The target is a putative quinol monooxygenase from an unclassified Parabacteroides, and the sequence shown may be just one domain of it.

Target sequence: MKKMLFSLACGLILLSGCNQPAAEKAAGDGCCGISKDSMQIVMNIPMKIKPESLSAYLAAFEKCRQGTLQEPGVIEYETFRSLTDSTELFLFERWKDTPSHKAHMETPHFKQYKEETTGMRDTTFSKKTVVTYVCPAVNP

The binder is a minibinder of 64 residues.

Starting sequence: GYDPDIIYALVRDKKGNEVDRFEFPKEDIENVFQSERGAVLVLAKTGEVIIISVDDNYKIEVIL

In silico complex, binder last:
């Protein structure tokens, strides 16, 4: 199943730079004639943390973030806190390409974060993660 | 003074001076998230997001 089955249900516009005419190398193989594996990935991750876990979650996330910011493929890795519900977070990630994001998931700091934060999310929270693949600009 | 129907995201330098700002009618925004150097605003009609991010030389202050 291709991950390009699109978070269109979430109202985000996936960059469909496939309608850009110039410099396409392989029509029909990803956007803009490049492989989906070569596109940047933008991840919008709304989440809600159980109130009793919030401090521990933020500490675990920050430790993971410090390791993640040293990875060669990371572009953005930051969490934002809701101004109206202190337990609601928005995690924003941007990655150079799919291999970079896959490598991140194999790092010791990511695995430690997953282990430390097990059970901390409010599983009744229904807002969905949206993943956007970003085509590079076509050559002028 | 600030308009109570407007959400402001102020860009401040390290001395605390406002060097830029973003303004959003409150009616257009479903939710606002903040970090020290950024803000996320969720559009009420579509659920789409606007993300504001600044480098280490600046901070974001959101005024609801």
């Amino acid at each position: 199943m291709k991950k390009m089955l699109f978070s269109l249900a979430c109202g985000l516009i996936l960059l469909s730079g496939c309608n850009q005419p110039a410099a396409e190398k392989a029509a029909g193989d990803g956007c803009c004639g490049i492989s989906k594996d070569s596109m940047q990935i933008v991840m919008n991750i709304p989440m809600k943390i159980k109130p009793e876990s919030l401090s521990a979650y933020l500490a675990a996330f920050e430790k993971c973030r410090q390791g993640t910011l040293q990875e060669p493929g990371v572009i953005e890795y930051e969490t934002f806190r809701s101004l109206t519900d202190s337990t609601e977070l928005f995690l924003f990630e941007r990655w150079k390409d799919t291999p970079s994001h896959k490598a991140h998931m194999e790092t010791p700091h990511f695995k430690q974060y997953k282990e430390e934060t097990t059970g901390m999310r409010d599983t009744t929270f229904s807002k969905k993660t949206v993943v956007t693949y970003v085509c590079p600009a076509v050559n002028p | 003074g600030y308009d109570p129907d407007i959400i402001y995201a102020l860009v401040r330098d390290k001395k605390g001076n406002e060097v830029d700002r973003f303004e959003f009618p409150k009616e257009d925004i479903e939710n606002v998230f903040q970090s020290e150097r950024g803000a996320v605003l969720v559009l009420a009609k579509t659920g789409e997001v606007i993300i504001i991010s600044v480098d280490d030389n600046y901070k974001i202050e959101v005024i609801l």

The site lies mainly on the target's strands, which carry E78, F80, R81, S82, E88, F90 and F92. Around them are L83, T84 and K127 in loops, E62 and R65 in a helix, and the N-terminal segment. The starting binder lays its third strand along the target, making backbone hydrogen bonds from V32 to target L83 and from Q34 to target R81.

All structures here are models, and every effect comes from comparing predicted interfaces rather than from measurement. Each candidate makes changes to the parent, the best binder so far, and is judged against it.

What happens when the starting binder takes G38Y and L64I?

Prediction: The pair is computed to be unfavorable. In the parent, G38 on the fourth strand grazes target F80, and L64 at the chain's end rests on target L83. The candidate has no reliable placement on the target. A tyrosine may crowd the space that glycine leaves open, but the isoleucine could also contribute. The parent stays.

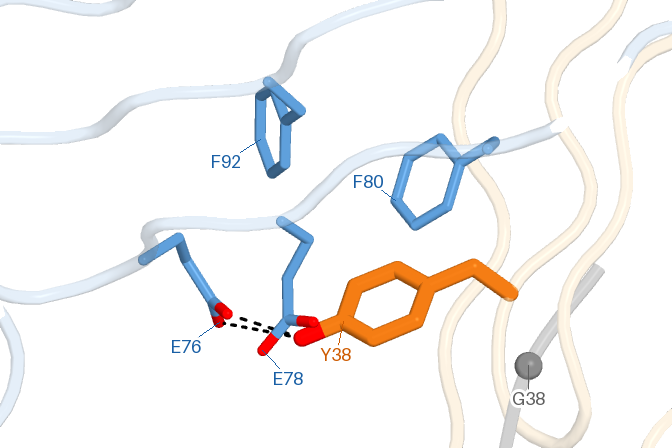
G38Y beside target E76, E78, F80 and F92, with the old side chain in gray, the new one in orange and target residues in blue. Only one of the repeated predictions is pictured each time, with dashes for its possible hydrogen bonds; the description keeps to bonds found in a majority of the models.

How does the third strand respond to V32H and F33Y?

Prediction: Together they are computed to be favorable. H32 keeps the backbone bond and packing with target L83 and also reaches T84. Y33 keeps the ring's broad contact with target F80, R81, S82, E88, L89 and F90, and adds a hydrogen bond to E88. A hydroxyl plausibly suits this spot, where an acid borders an aromatic surface. Binder E30, N31 and S35 each lose a polar contact, yet the pair wins and is carried forward.

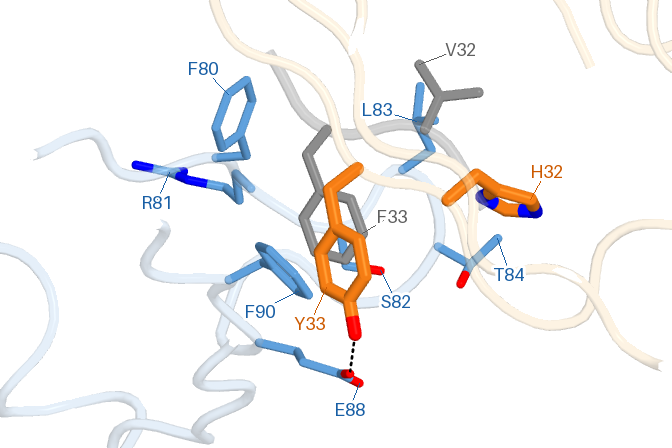
F33Y and V32H with target F80, R81, S82, L83, T84, E88 and F90.

What follows from E30D, Q34R and I50L?

Prediction: This set is computed to be strongly unfavorable. In the parent, E30 has no lasting contact, Q34 pairs with the backbone of target R81 and leans on L83, and I50 on the fifth strand meets target F6. The candidate cannot be docked with confidence, so its contacts cannot single out a cause, and it is dropped.

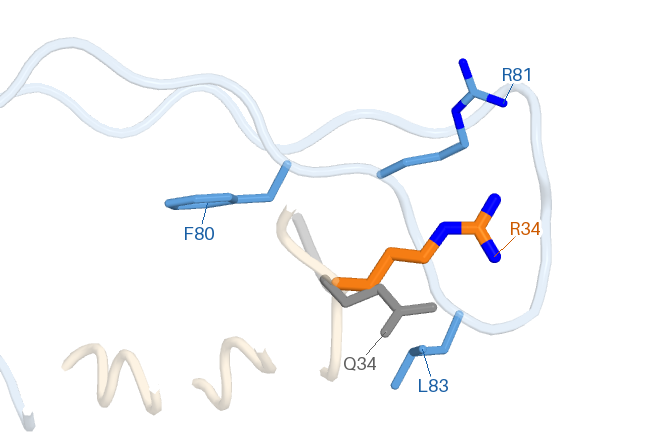
Q34R near target F80, R81 and L83.

What about E36L in a loop, with A39P on the fourth strand?

Prediction: The effect is computed to be about neutral. Position 36 makes no regular contact as either residue, and proline brushes target F80 as alanine does. The binder shifts, regaining hydrogen bonds from N31 to target E88 and from S35 to target E78, while D20 leaves target K2 and V40 leaves target F80. These gains and losses seem to cancel, and the parent is kept.

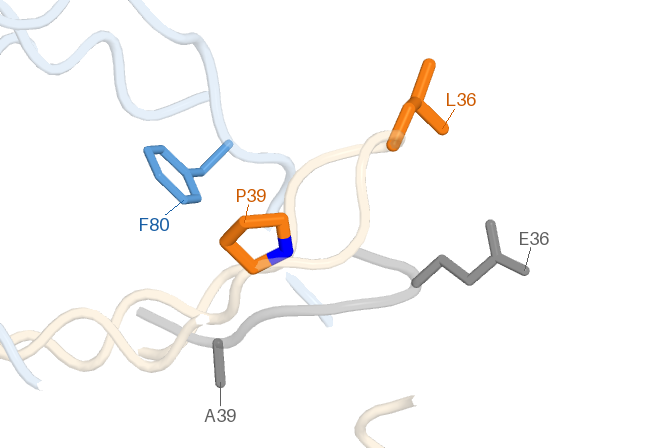
A39P and E36L near target F80, with the old binder laid onto the new pose.

How do two phenylalanines, G38F and I51F, fare?

Prediction: They are computed to be highly unfavorable. The parent's G38 sits at the edge of target F80, and its I51 lies against target F92. Rings might be expected to suit such aromatic neighbors, but no dependable complex emerges. The added bulk may be hard to accommodate at either position, and neither change is kept.

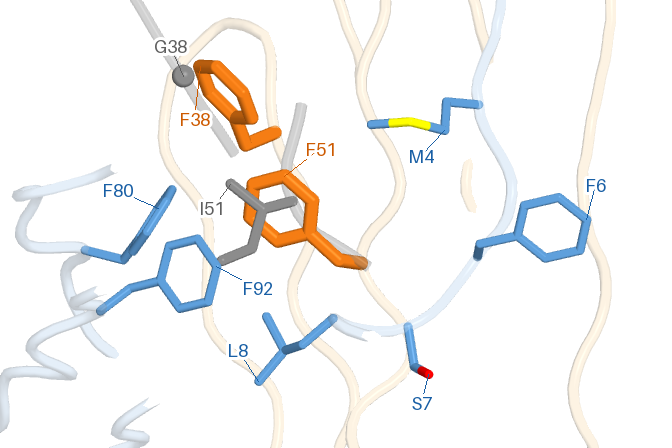
I51F and G38F with target F6, S7, L8, F80 and F92.

What does G38A do alongside P25D?

Prediction: The result is computed to be very unfavorable. P25, on the second strand, has no stable contact with the target, and alanine adds only a methyl group near target F80. Even so, the binder's placement becomes uncertain. Position 38 may need glycine's small size or backbone freedom, though losing the proline could also disturb the fold. The parent stands.

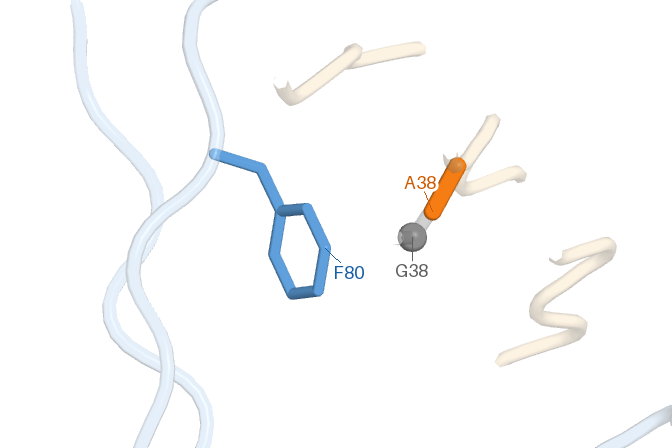
G38A beside target F80.

And if the binder takes E23T and G38V?

Prediction: This too is computed to be strongly unfavorable, and is discarded. E23 on the second strand makes no lasting target contact, while valine puts a branched side chain where glycine skims target F80. Again there is no trustworthy pose. Tyrosine, phenylalanine, alanine and valine at 38 all accompany this result, which suggests glycine matters, although each comes with another change.

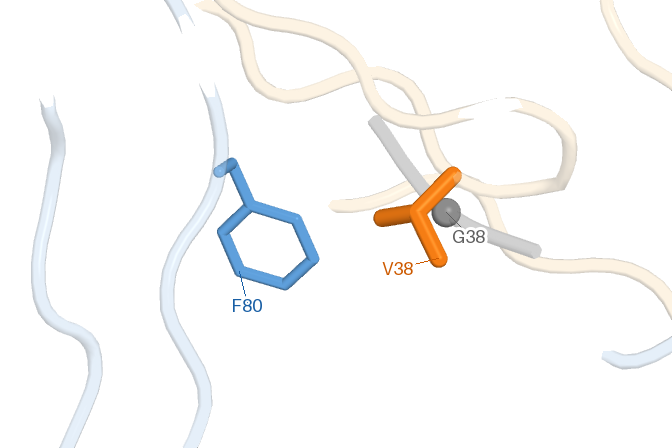
G38V beside target F80.

Where do L43F and L64E lead?

Prediction: The combination is computed to be heavily unfavorable. L43 on the fourth strand has no consistent target contact in the parent, whereas L64 rests on target L83. A charged glutamate is a poor partner for leucine, and a ring at 43 might upset the binder's own packing. With no credible pose, both explanations remain guesses, and the parent is retained.

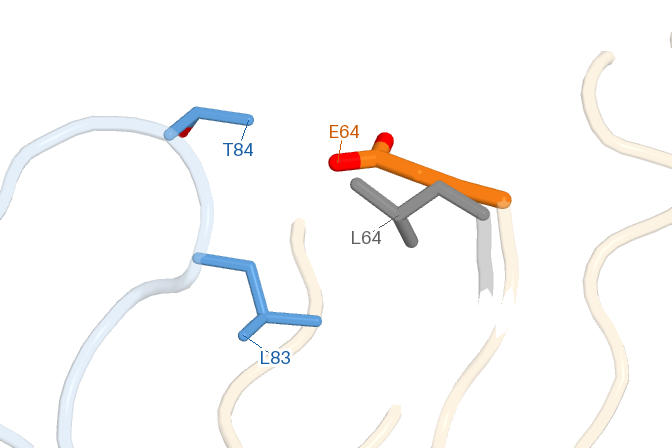
L64E near target L83 and T84.

What is the effect of V40Y with I51F?

Prediction: It is computed to be sharply unfavorable. The parent covers target F80 and F90 with V40, and target F92 with I51. Once both become aromatic, the model finds no convincing arrangement. The compact aliphatic side chains may fit these rings better than two more rings do. The candidate is set aside.

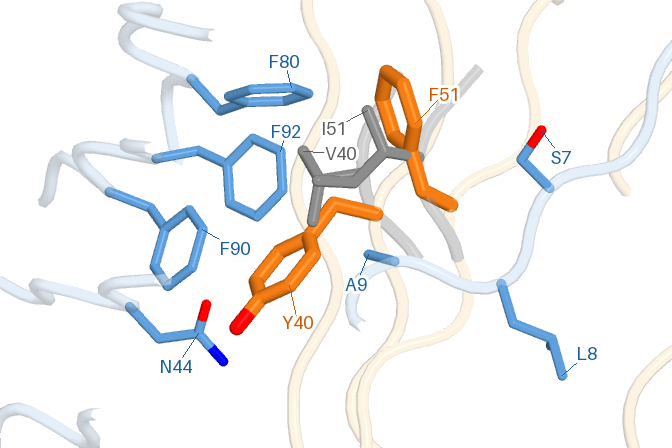
I51F and V40Y with target N44, F80, F90 and F92.

How do A39Y and E48F compare with the parent?

Prediction: They are computed to make little difference. Y39 packs against target L83, where alanine only skims target F80, and position 48 on the fifth strand stays without a firm contact. As the binder shifts, D20 loses target K2 and H32 loses target T84, perhaps offsetting the new packing. Position 39 appears to tolerate bulk, but the parent stays.

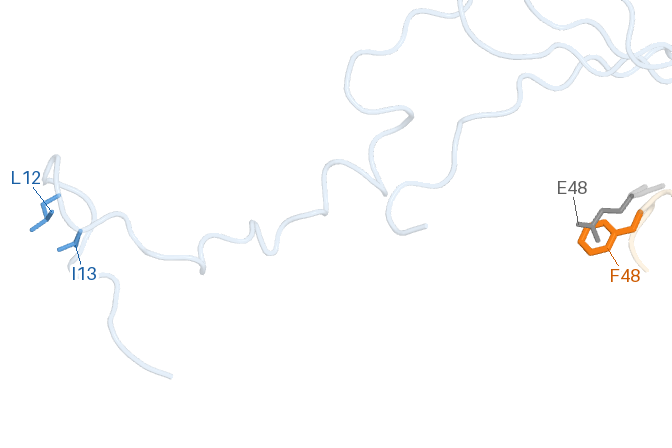
E48F near target L12 and I13.

What comes of combining Q34R, A39P and I50L?

Prediction: The trio is computed to be favorable and becomes the parent. R34 keeps the backbone bond to target R81 and the contact with L83, and now packs along R81 despite their like charges. P39 moves off target F80, and L50 trades target F6 for a light touch on S7 and L8.

The gain may come from the shifted pose, in which binder R37 forms salt bridges with target E76 and E78 and binder V11 meets target M4, although Y33 loses target E88 and L89. Q34R and I50L fare badly with E30D, so either that aspartate is harmful or the proline alters their effect.

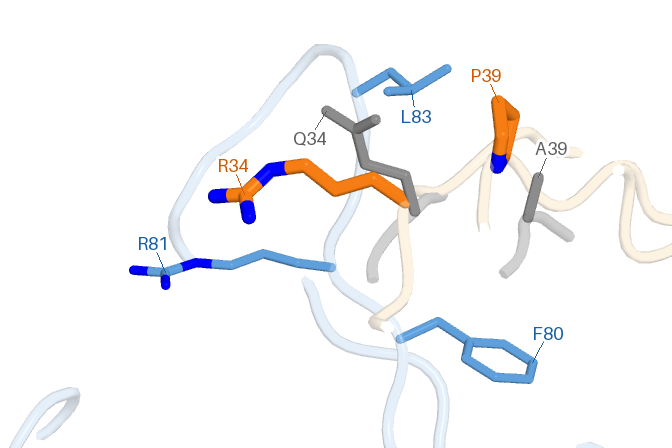
Q34R and A39P with target F80, R81 and L83.

How does this parent respond to D20N, F22W and R34F?

Prediction: These changes are computed to be strongly unfavorable. Position 20 makes no persistent contact either way. On the same second strand, F22 packs against target F6, a contact that tryptophan loses. F34 keeps the backbone bond and the contact with target L83, but no longer packs along target R81. Those losses may outweigh relief from charge repulsion, and the candidate is dropped.

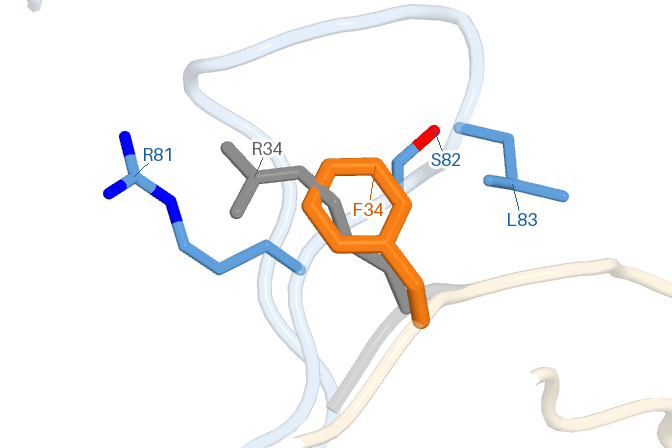
R34F with target R81, S82 and L83.

What happens with H32V, E36L and K59T?

Prediction: The set is computed to be favorable, and all three are carried forward. The restored V32 gives up target T84 but holds L83 through both backbone and side chain. L36 loses a faint contact with target E78, and position 59 on the sixth strand stays off the interface. In the shifted pose, binder E30 forms a salt bridge with target K127, binder N31 bonds to target S82 and T84 instead of K127, and R34 escapes the nearby charge of target R81. This polar rearrangement may explain the gain, despite V11 leaving target M4.

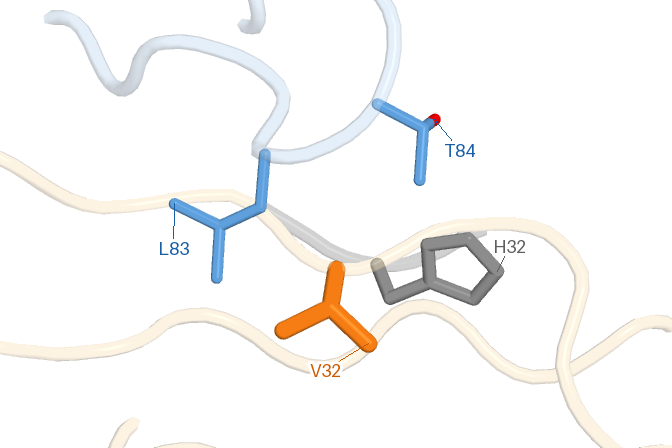
H32V beside target L83 and T84.

What do K15D, D20E and T46S do?

Prediction: Their effect is computed to be roughly neutral. Positions 15 and 46 lie in loops and 20 on a strand, and none holds a target contact before or after, which fits the outcome. The pose moves and binder N31 loses its bond to target T84. The parent is unchanged.

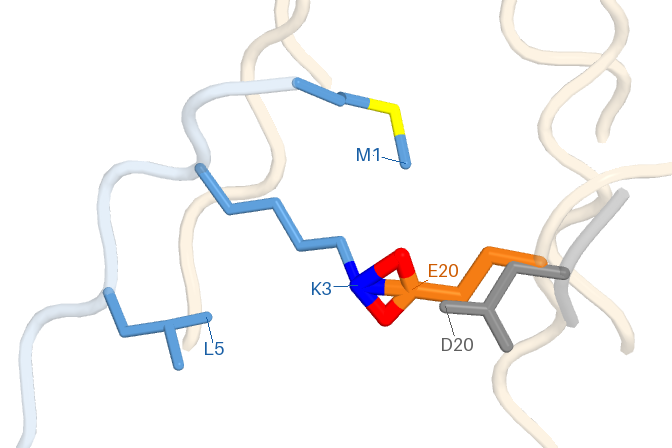
D20E near target M1, K3 and L5.

How does the binder fare with F22V and P39A?

Prediction: This pair is computed to be favorable and is adopted. V22 packs against target F6, whereas the phenylalanine in this parent lies on target L5. A39 settles onto target F80, which proline only grazes. Small nonpolar side chains may fit these rings more closely, enough to offset R34 and L64 leaving target L83 and S35 losing its bond to target E78. Neither change can be credited alone.

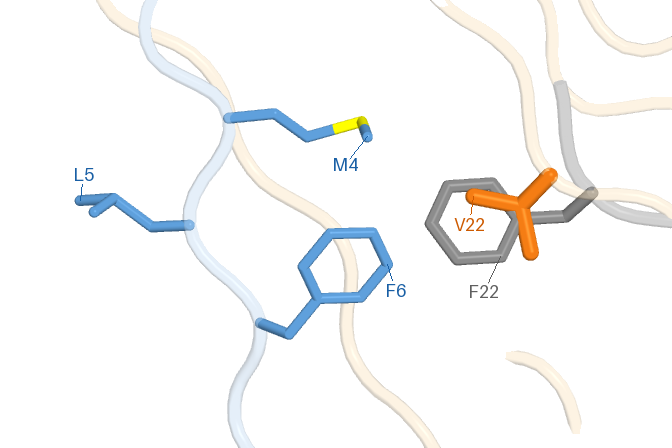
F22V with target M4, L5 and F6.

What results from V40G, I51Y and S53M?

Prediction: The changes are computed to be very unfavorable. In the parent, V40 lightly touches target F80, I51 spans target F80 and F92, and S53 skims target M4 and L5. The candidate has no reliable pose. Glycine may weaken the fourth strand while two larger side chains crowd the fifth. None is kept.

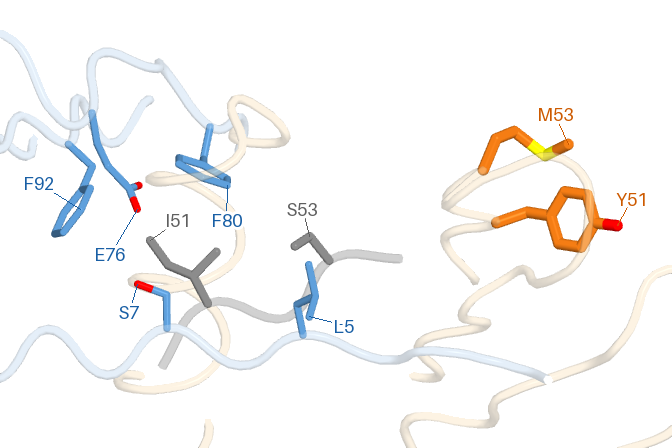
I51Y and S53M with target L5, S7, F80 and F92, the variant laid onto the earlier design's pose.

And what of I51Y paired with N31S?

Prediction: The pair is computed to be unfavorable. Y51 keeps target F80 and F92 and adds A9, so a ring can fit here. The shorter S31 exchanges asparagine's hydrogen bonds to target S82 and E88 for one to K127. That exchange may be the cost, although tyrosine is not cleared, and new contacts from binder E30, S35 and L41 do not compensate. The parent stays.

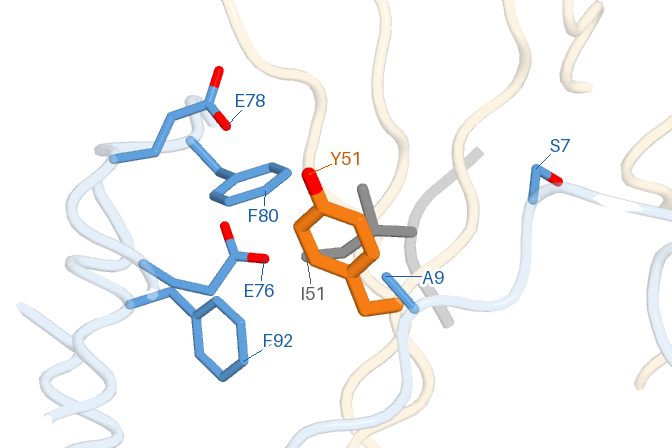
I51Y with target S7, A9, E78, F80 and F92.

The best design is the candidate made with F22V and P39A. It differs from the start by F22V, F33Y, Q34R, E36L, I50L and K59T, and its confidently modelled interface is computed to be far more favorable.

Final sequence: GYDPDIIYALVRDKKGNEVDRVEFPKEDIENVYRSLRGAVLVLAKTGEVLIISVDDNYTIEVIL

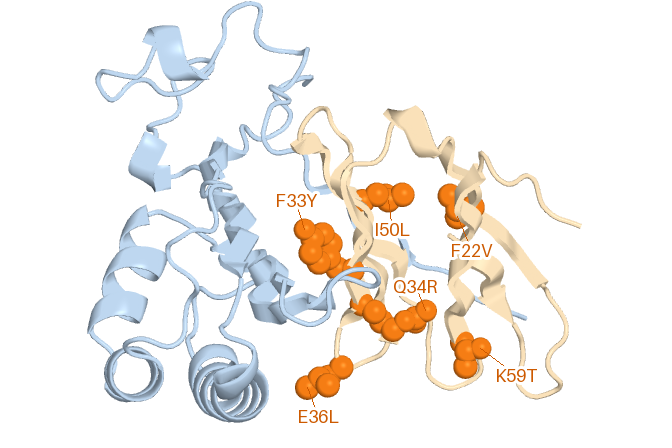
The whole final complex, with the target in pale blue, the binder in pale orange and side chains that differ from the start as orange spheres.

For this target, the predictions favor a binder strand whose positions 32 and 34 pair with the backbone of target L83 and R81. Between them they favor an aromatic residue at 33, where tyrosine lies across target F80 and F90 and bonds to E88. Aliphatic side chains cover the other nonpolar surfaces: binder A39, L41, L43, V49 and I51 on target F80, F90 and F92, binder V22 and I52 on target F6, and binder V32 and V62 on target L83. At the rim, the favored design has an acid at 30 for target K127, asparagine at 31 for target S82 and E88, and arginine at 37 for target E62 and E78.

The predictions lean against replacing binder G38, V40 or L64, placing rings at 51, or combining tryptophan at 22 with phenylalanine at 34. Each of these cautions rests on changes made in groups, and the one about G38 has the most consistent support.